The target is a FabA/FabZ beta-hydroxyacyl-(acyl-carrier-protein) dehydratase from Desulfovibrionaceae, or one domain of it: MDLRNHIENSATTLESRDGAYTRSFCFKPDFPGFDGHFPDNPILPGVVQVLLGELSSLIGLSAEYPNKKFTLESVTRCKFLRPVKPDETLCLKFTIKAKELKYITICSLTVNGETAASYQLIFSPKADL

The starting binder is a 119-residue nanobody: EVQLVESGGGVVQPGGSLRLSCAASGFTFSDSYMSWVRQAPGKGPEWVSSILSDGGLKLYADSVKGRFTISRDNSKNTLYLQMNSLRPEDTALYYCAKEGFGFSFQYYSSQGTLVTVSS

Structure prediction before any mutation:
């Protein structure tokens, strides 16, 4: 089963207000993204937390630039400040900045208003083919 | 039983390169998220890099970005860390982990592989 499909099926609709995008997730203990990480203490892996931002950023980019396709080039300023456990509501918020053919999403993940992760995703438009 | 065995450490001059390997067994490696963590003498563990199960997403600490490259070969159950432009502050015991990102290191090998960067 594709982990990305599991994420999309668990996510709320991406919403836009006041120049920011928001989306929420709540993962049950049987979510495959935990991957036995760890057997008696499930903690959402940091790489999965960034994947939430990538998938959601692509939706937002497609909405703002419908005639463009994007590839993730890099992740910067990646910080993880608290663990994320099953049954917690995880709120993603990001803004999009376009600069010199680069598209940057500035992302934060919170649980009950407390920051769990922050990172910036740098996208480039795909070449036409 | 989960086993992670690191290798490839050694002594190298500043600016040098090393390639670390991590042989994995006892779990489905291709479904797992993997990380490198290091511990300098007298300091706590520091996250270095992580990679998604299919290799489609790679993350790096700011201190190593541009110098280190994480990769995996799922057909060989092996995780790699290519370390270029090494600096004295990279001196540490390096461990691979089943995603021990910042809050838990439950799947670290007991051994690690020592990297010493010294002139």
């Amino acid at each position: 089963m594709d982990l990305r499909n599991h994420i999309e099926n668990s996510a709320t609709t991406l919403e836009s207000r006041d120049g920011a995008y928001t989306r929420s997730f709540c993962f049950k203990p049987d979510f495959p993204g935990f991957d036995g990480h760890f057997p008696d203490n499930p903690i959402l892996p940091g790489v999965v937390q960034v994947l939430l931002g990538e998938l959601s950023s692509l939706i937002g980019l497609s909405a703002e630039y419908p005639n463009k396709k994007f590839t993730l080039e890099s992740v910067t300023r990646c910080k993880f400040l608290r663990p994320v456990k099953p049954d917690e509501t995880l709120c993603l918020k990001f803004t999009i900045k376009a600069k010199e053919l680069k598209y940057i999403t500035i992302c934060s993940l919170t649980v009950n208003g407390e920051t769990a992760a922050s990172y910036q995703l740098i996208f480039s438009p795909k070449a036409d083919l | 039983e989960v086993q992670l065995v690191e290798s490839g450490g050694g002594v190298v001059q500043p600016g040098g390169s090393l390639r670390l390997s991590c042989a994995a067994s006892g779990f489905t490696f291709s479904d797992s998220y993997m990380s490198w963590v290091r511990q300098a003498p007298g300091k706590g563990p520091e996250w270095v890099s992580s990679i998604l199960s299919d290799g489609g997403l790679k993350l790096y600490a700011d201190s190593v970005k541009g110098r280190f490259t994480i990769s995996r070969d799922n057909s060989k159950n092996t995780l790699y860390l290519q370390m270029n432009s090494l600096r004295p502050e990279d001196t540490a015991l390096y461990y691979c982990a089943k995603e021990g990102f910042g809050f838990s290191f439950q799947y670290y090998s007991s051994q690690g592989t020592l990297v010493t960067v010294s002139s």

Numbering runs sequentially along each chain, without an antibody scheme. All structures and binding effects here come from computation rather than measurement.

The site combines a largely hydrophobic target helix, carrying V47, V48, V50 and L51, with loops that present H37, F38, P45 and F80. Binder residues Y33, L52, L57 and L59 gather around target V47. The binder's long CDR3 loop supplies E99, which hydrogen-bonds to target H37 and G46, and several residues that lean on target F38. Binder D54 forms a salt bridge with target R4.

## Mutant 1: S53->D and G100->A

This pair is a predicted gain for binding. Binder G100 only grazes target H37 and F38, whereas alanine rests its methyl group against the F38 ring. Binder position 53 has no lasting target contact in either form, and binder F103 leaves target R82 and P83. The added nonpolar contact is a plausible cause, but neither edit is tested alone. Both enter the baseline, the best design so far.

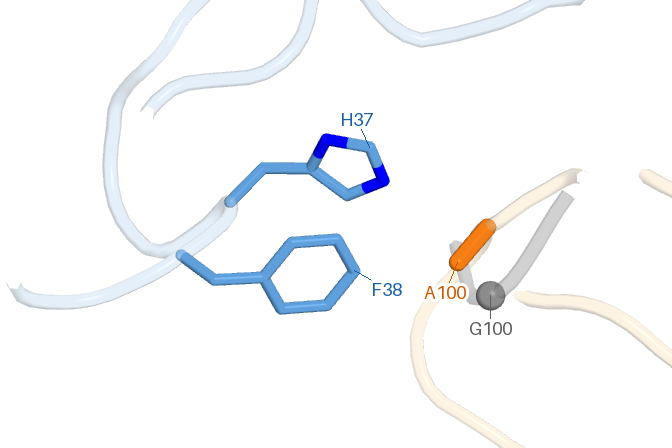
G100->A beside target H37 and F38, with the old side chain gray, the new one orange and target residues blue. Throughout, dashed lines are the polar contacts of just the one model drawn; a bond that most other predictions lack is treated as absent in the text.

## Mutant 2: L52->Y and E99->L

Carrying these edits, the binder is predicted to interact far more weakly than the baseline does. It has no reliable docked position, so only the old contacts offer clues. Binder L52 fits against target V47 and L51, where tyrosine may be too bulky. Binder E99 hydrogen-bonds to the backbone of target G46, which a leucine side chain cannot do. Neither edit is kept.

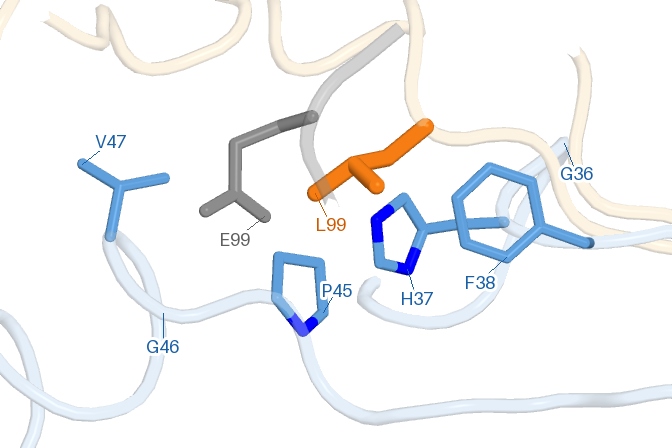
E99->L, laid onto the earlier pose, near target H37, P45 and G46.

## Mutant 3: E99->R and F101->I

Modelled binding shows a large loss relative to the baseline, and the pair is dropped. Arginine puts a longer, positive side chain where glutamate meets the backbone at the start of the target helix, a place that generally suits negative charge. Isoleucine removes the ring that binder F101 lays against target F80. Either could matter, but the complex is too uncertain to show which.

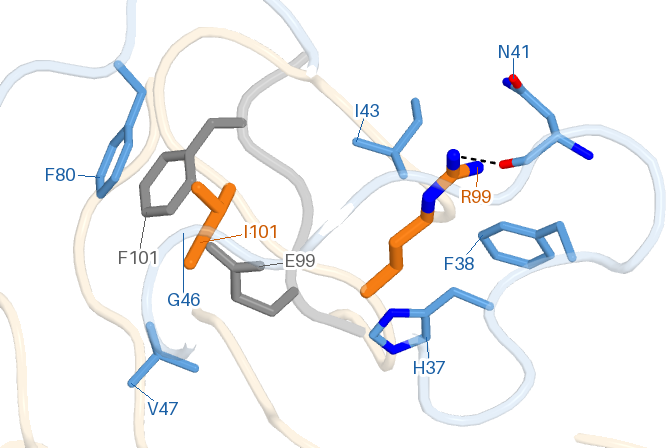
E99->R and F101->I among target H37, F38, G46 and F80.

## Mutant 4: Y33->L

The computed change in binding is a decrease. Binder Y33 spans target L3, G33, P45, V47 and V48, while leucine reaches only P45 and V47. Hydrophobic character alone appears insufficient here, probably because the broad ring covers a surface that a shorter, branched chain cannot. The tyrosine stays.

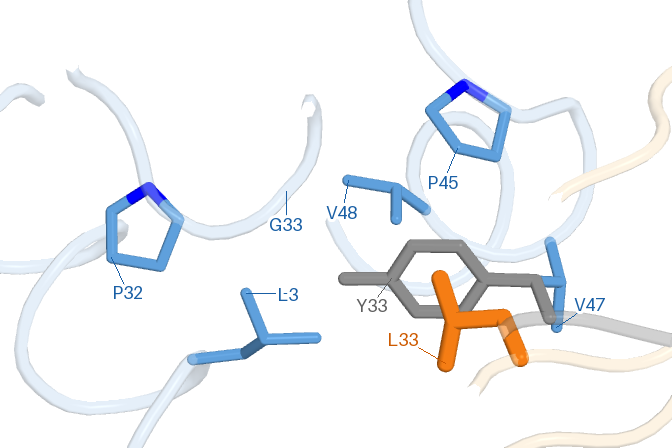
Y33->L with target L3, G33, P45, V47 and V48.

## Mutant 5: Y33->F and L59->R

Per the model, these edits probably lower affinity sharply, and no dependable pose emerges. Phenylalanine keeps the ring at binder position 33 but lacks the hydroxyl. Arginine brings a charge to where binder L59 sits among target V47, V50 and V75. Burying that charge seems the greater cost, though the hydroxyl may also matter. The baseline stands.

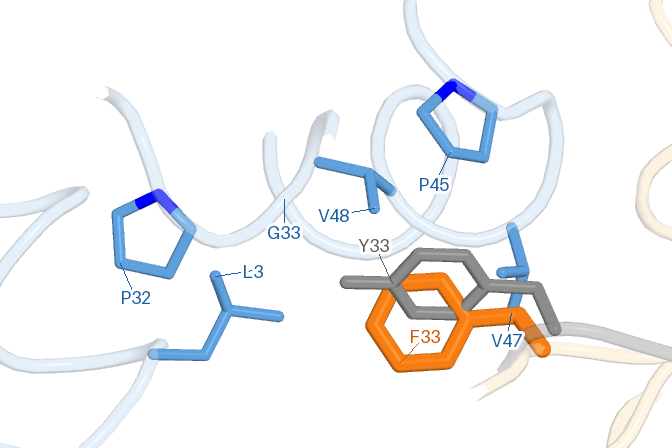
Y33->F with target P32, G33, P45 and V47.

## Mutant 6: I51->L and L59->T

In predicted binding, this mutant is far inferior to the baseline and cannot be placed with confidence. Binder I51 only brushes target V47, so any effect there may act through the nanobody's own packing. Threonine is shorter and more polar than binder L59 and presumably covers the target valines less well. Both edits are discarded.

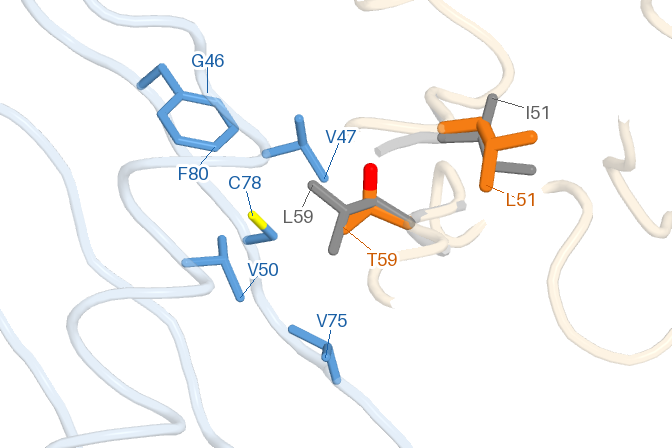
I51->L and L59->T, laid onto the earlier pose, near target V47, V50 and V75.

## Mutant 7: L59->G and Y107->A

Together these are a large predicted loss, and neither is retained. Glycine removes the side chain facing target V47, V50 and V75, while alanine removes the ring that binder Y107 sets against target F38. Stripping nonpolar surface from both patches may explain why the binder finds no convincing position.

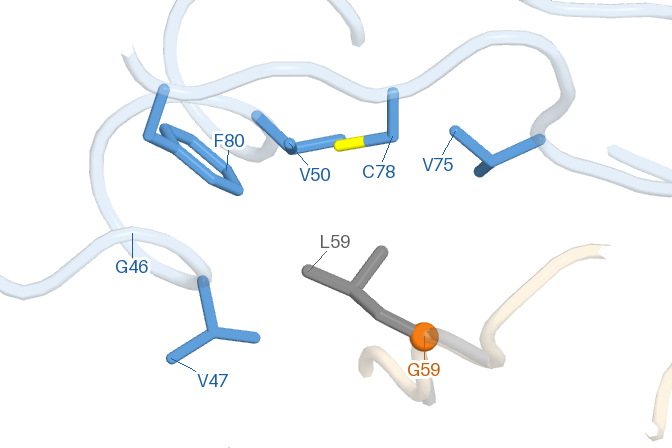
L59->G, laid onto the earlier pose, near target V47, V50 and V75.

## Mutant 8: L59->F and E99->I

With this pair, the modelled interaction is much weaker than the baseline's, and its geometry is unresolved. Phenylalanine is hydrophobic, but its rigid ring may fit the target valines less well than leucine. Isoleucine cannot supply a side-chain hydrogen bond to target G46. The effects cannot be separated, and both edits are set aside.

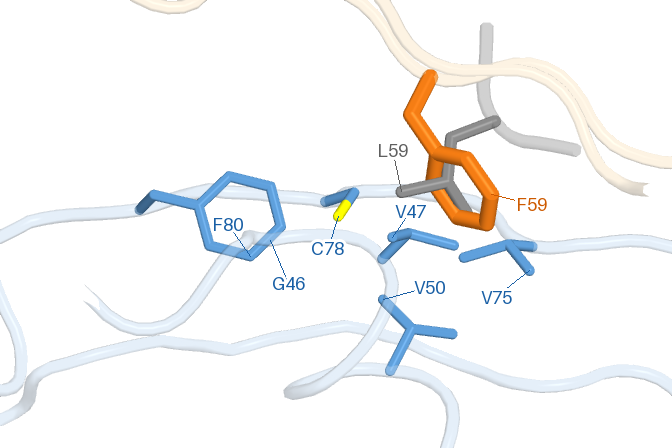
L59->F with target V47, V50, V75 and F80.

## Mutant 9: Y33->P and E99->V

Predicted binding shows a loss against the baseline, which stays in place. Proline retains only target V47 from the tyrosine's broad footprint. Valine lies against target H37, F38 and P45, but the glutamate's hydrogen bonds to target H37 and G46 are gone. Binder K98 gains a backbone hydrogen bond to target H37, while binder A100 slips off target F38. The loop can evidently dock without glutamate, although its new contacts do not seem to repay the combined losses.

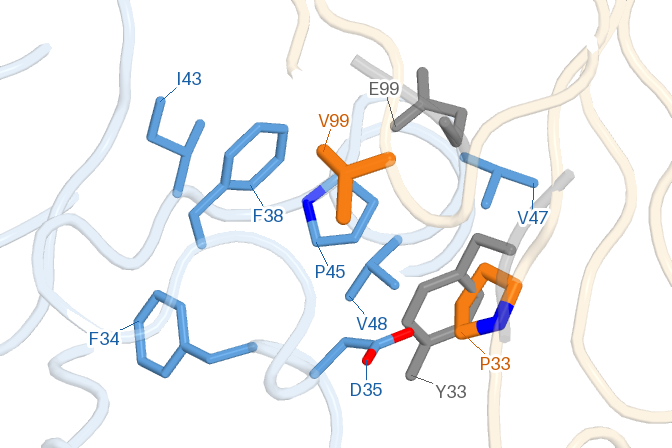
Y33->P and E99->V with target F38, P45, V47 and V48.

## Mutant 10: D54->Y and G56->Y

Computed binding falls steeply, leaving no trustworthy pose. Replacing binder D54 removes the charge that pairs with target R4, and replacing binder G56 adds a large ring where glycine only skims that arginine. A lost salt bridge, crowding or a strained turn could each contribute. Neither edit goes forward.

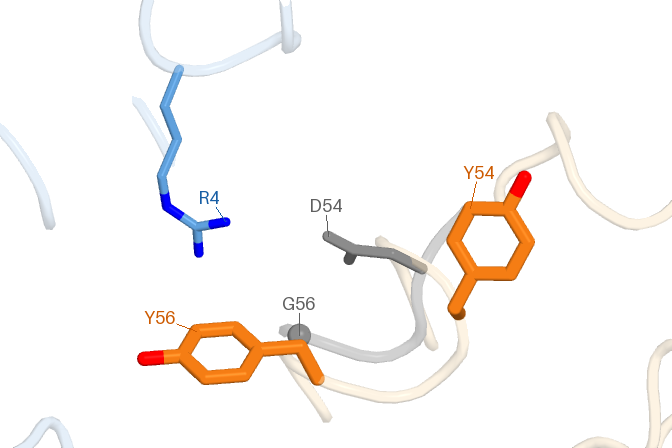
D54->Y and G56->Y beside target R4.

## Mutant 11: I51->M and A100->W

The model suggests that these edits lower affinity, and they are not adopted. Binder A100 already meets target F38, so tryptophan may overfill the space. Methionine alters a position with only marginal contact to target V47. The mutant's placement is too doubtful to check either effect.

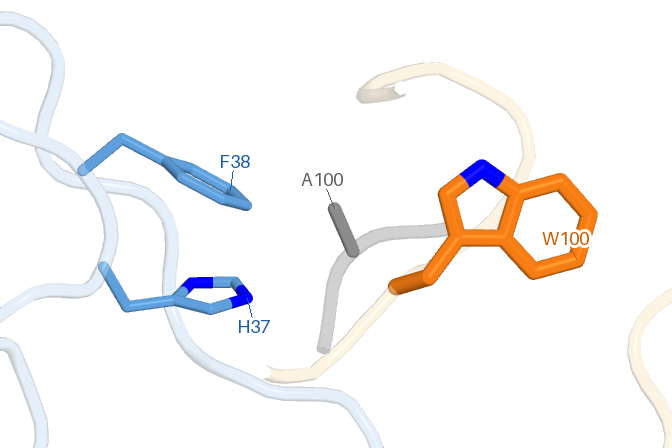
A100->W beside target H37 and F38.

## Mutant 12: I51->M

Alone, this edit is expected to make the binder inferior to the baseline. Both side chains merely graze target V47, so the contacts do not explain the result. Methionine may therefore account for some of the preceding loss, which cannot be assigned to tryptophan alone. The isoleucine stays.

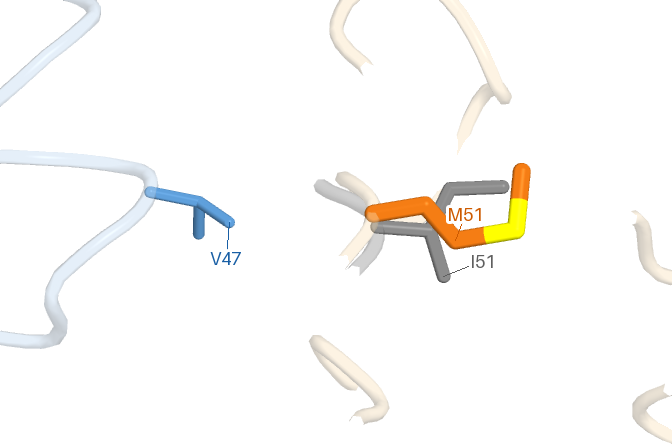
I51->M beside target V47.

## Mutant 13: I51->Y and Q106->D

This pair is a large loss for predicted binding and is rejected. Binder I51 and Q106 make only glancing contact with target V47 and F38, respectively, and the mutant has no secure pose. Such light contacts explain little. Tyrosine might disturb the nanobody's core, or aspartate might be poorly tolerated beside the target's aromatic ring.

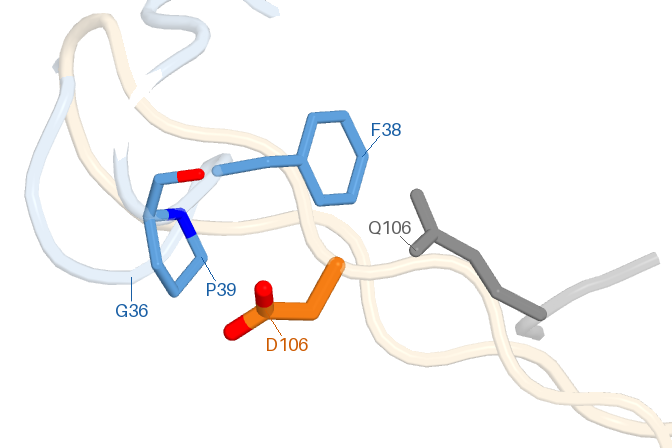
Q106->D, laid onto the earlier pose, near target G36, F38 and P39.

## Mutant 14: D31->R

Carrying this edit, the binder forms a far stronger predicted interaction than the baseline. Binder D31 sits at the edge of contact with target D35, placing like charges near each other. Arginine lies against that aspartate and forms a salt bridge, probably turning repulsion into attraction. Binder Y33 also gains a hydrogen bond to the backbone of target P32. The edit joins the baseline.

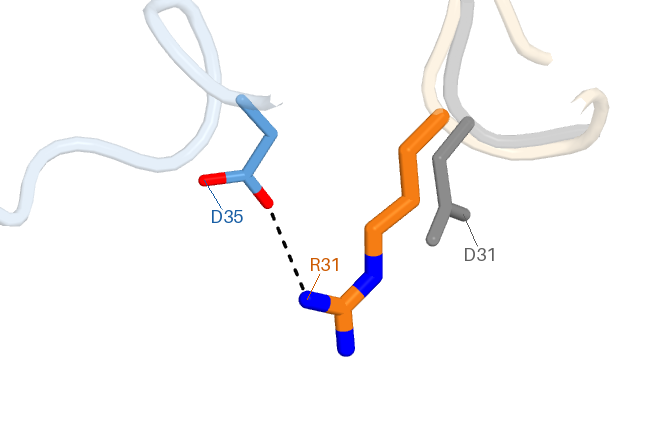
D31->R beside target D35.

## Mutant 15: G56->E and Y108->I

Modelled binding shows a gain over the updated baseline, and both edits are kept. Binder E56, like the glycine, hardly reaches target R4, and binder position 108 has no persistent target contact before or after. Elsewhere, binder K98 and E99 gain packing against target H37 and P45, respectively, while binder F103 loses contact with target F80. Longer-range attraction to target R4 or a shift in CDR3 could help, but direct contacts credit neither edit.

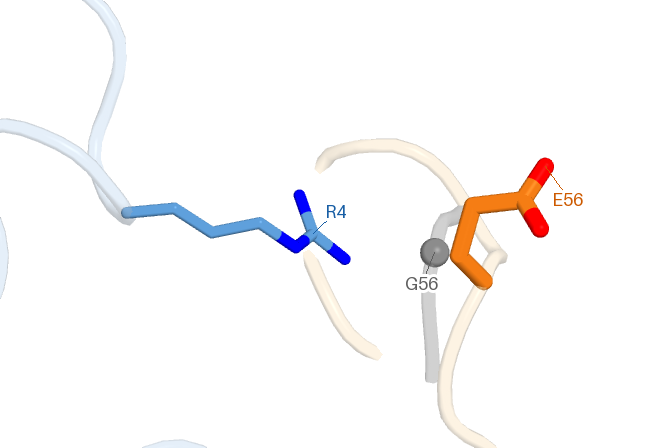
G56->E beside target R4.

## Mutant 16: L52->Y

The computed change is a large decrease in binding, with no well-defined complex. Leucine fits against target V47 and L51, and the larger, more polar tyrosine probably cannot use the same space. This edit could thus have been enough to cause the loss in mutant 2. The leucine stays.

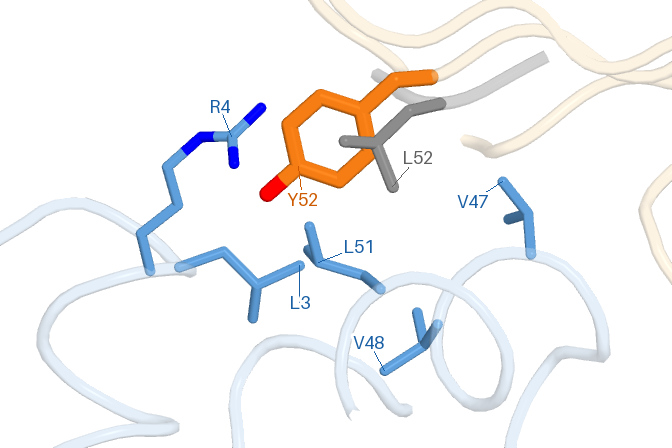
L52->Y with target L3, R4, V47 and L51.

## The resulting design

The best design is mutant 15, which carries D31->R, S53->D, G56->E, G100->A and Y108->I: EVQLVESGGGVVQPGGSLRLSCAASGFTFSRSYMSWVRQAPGKGPEWVSSILDDGELKLYADSVKGRFTISRDNSKNTLYLQMNSLRPEDTALYYCAKEAFGFSFQYISSQGTLVTVSS

Its predicted binding is far better than that of the starting nanobody, and its interface is modelled with confidence.

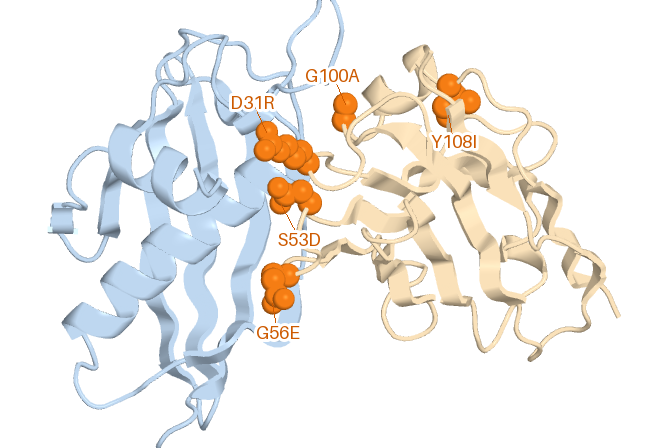
The final complex, with the target pale blue, the binder pale orange and side chains that differ from the start as orange spheres.

## What this target wants

The predictions favor closely fitted hydrophobic side chains around target V47: a broad tyrosine ring at binder position 33 and leucines at 52, 57 and 59. Single edits support Y33 and L52, whereas L59 is changed only in pairs and L57 is untested. Around this core they favor complementary charges, most clearly binder R31 against target D35, with weaker evidence for binder D54 against target R4.

In CDR3, the favored design uses binder E99 to hydrogen-bond to the backbone of target G46 and V47. Binder K98, a small A100 and an aromatic Y107 surround target F38. Binder F101 covers target F80, and binder F103 rests on target I43, R82 and P83.

The predictions argue against shrinking binder Y33, putting tyrosine at 52, or placing an acid opposite target D35. Every mutant that replaces binder L59 or E99 also fares worse, though always with a second edit present. Even binder I51, which scarcely meets the target, is predicted to be best left alone among the variants tried.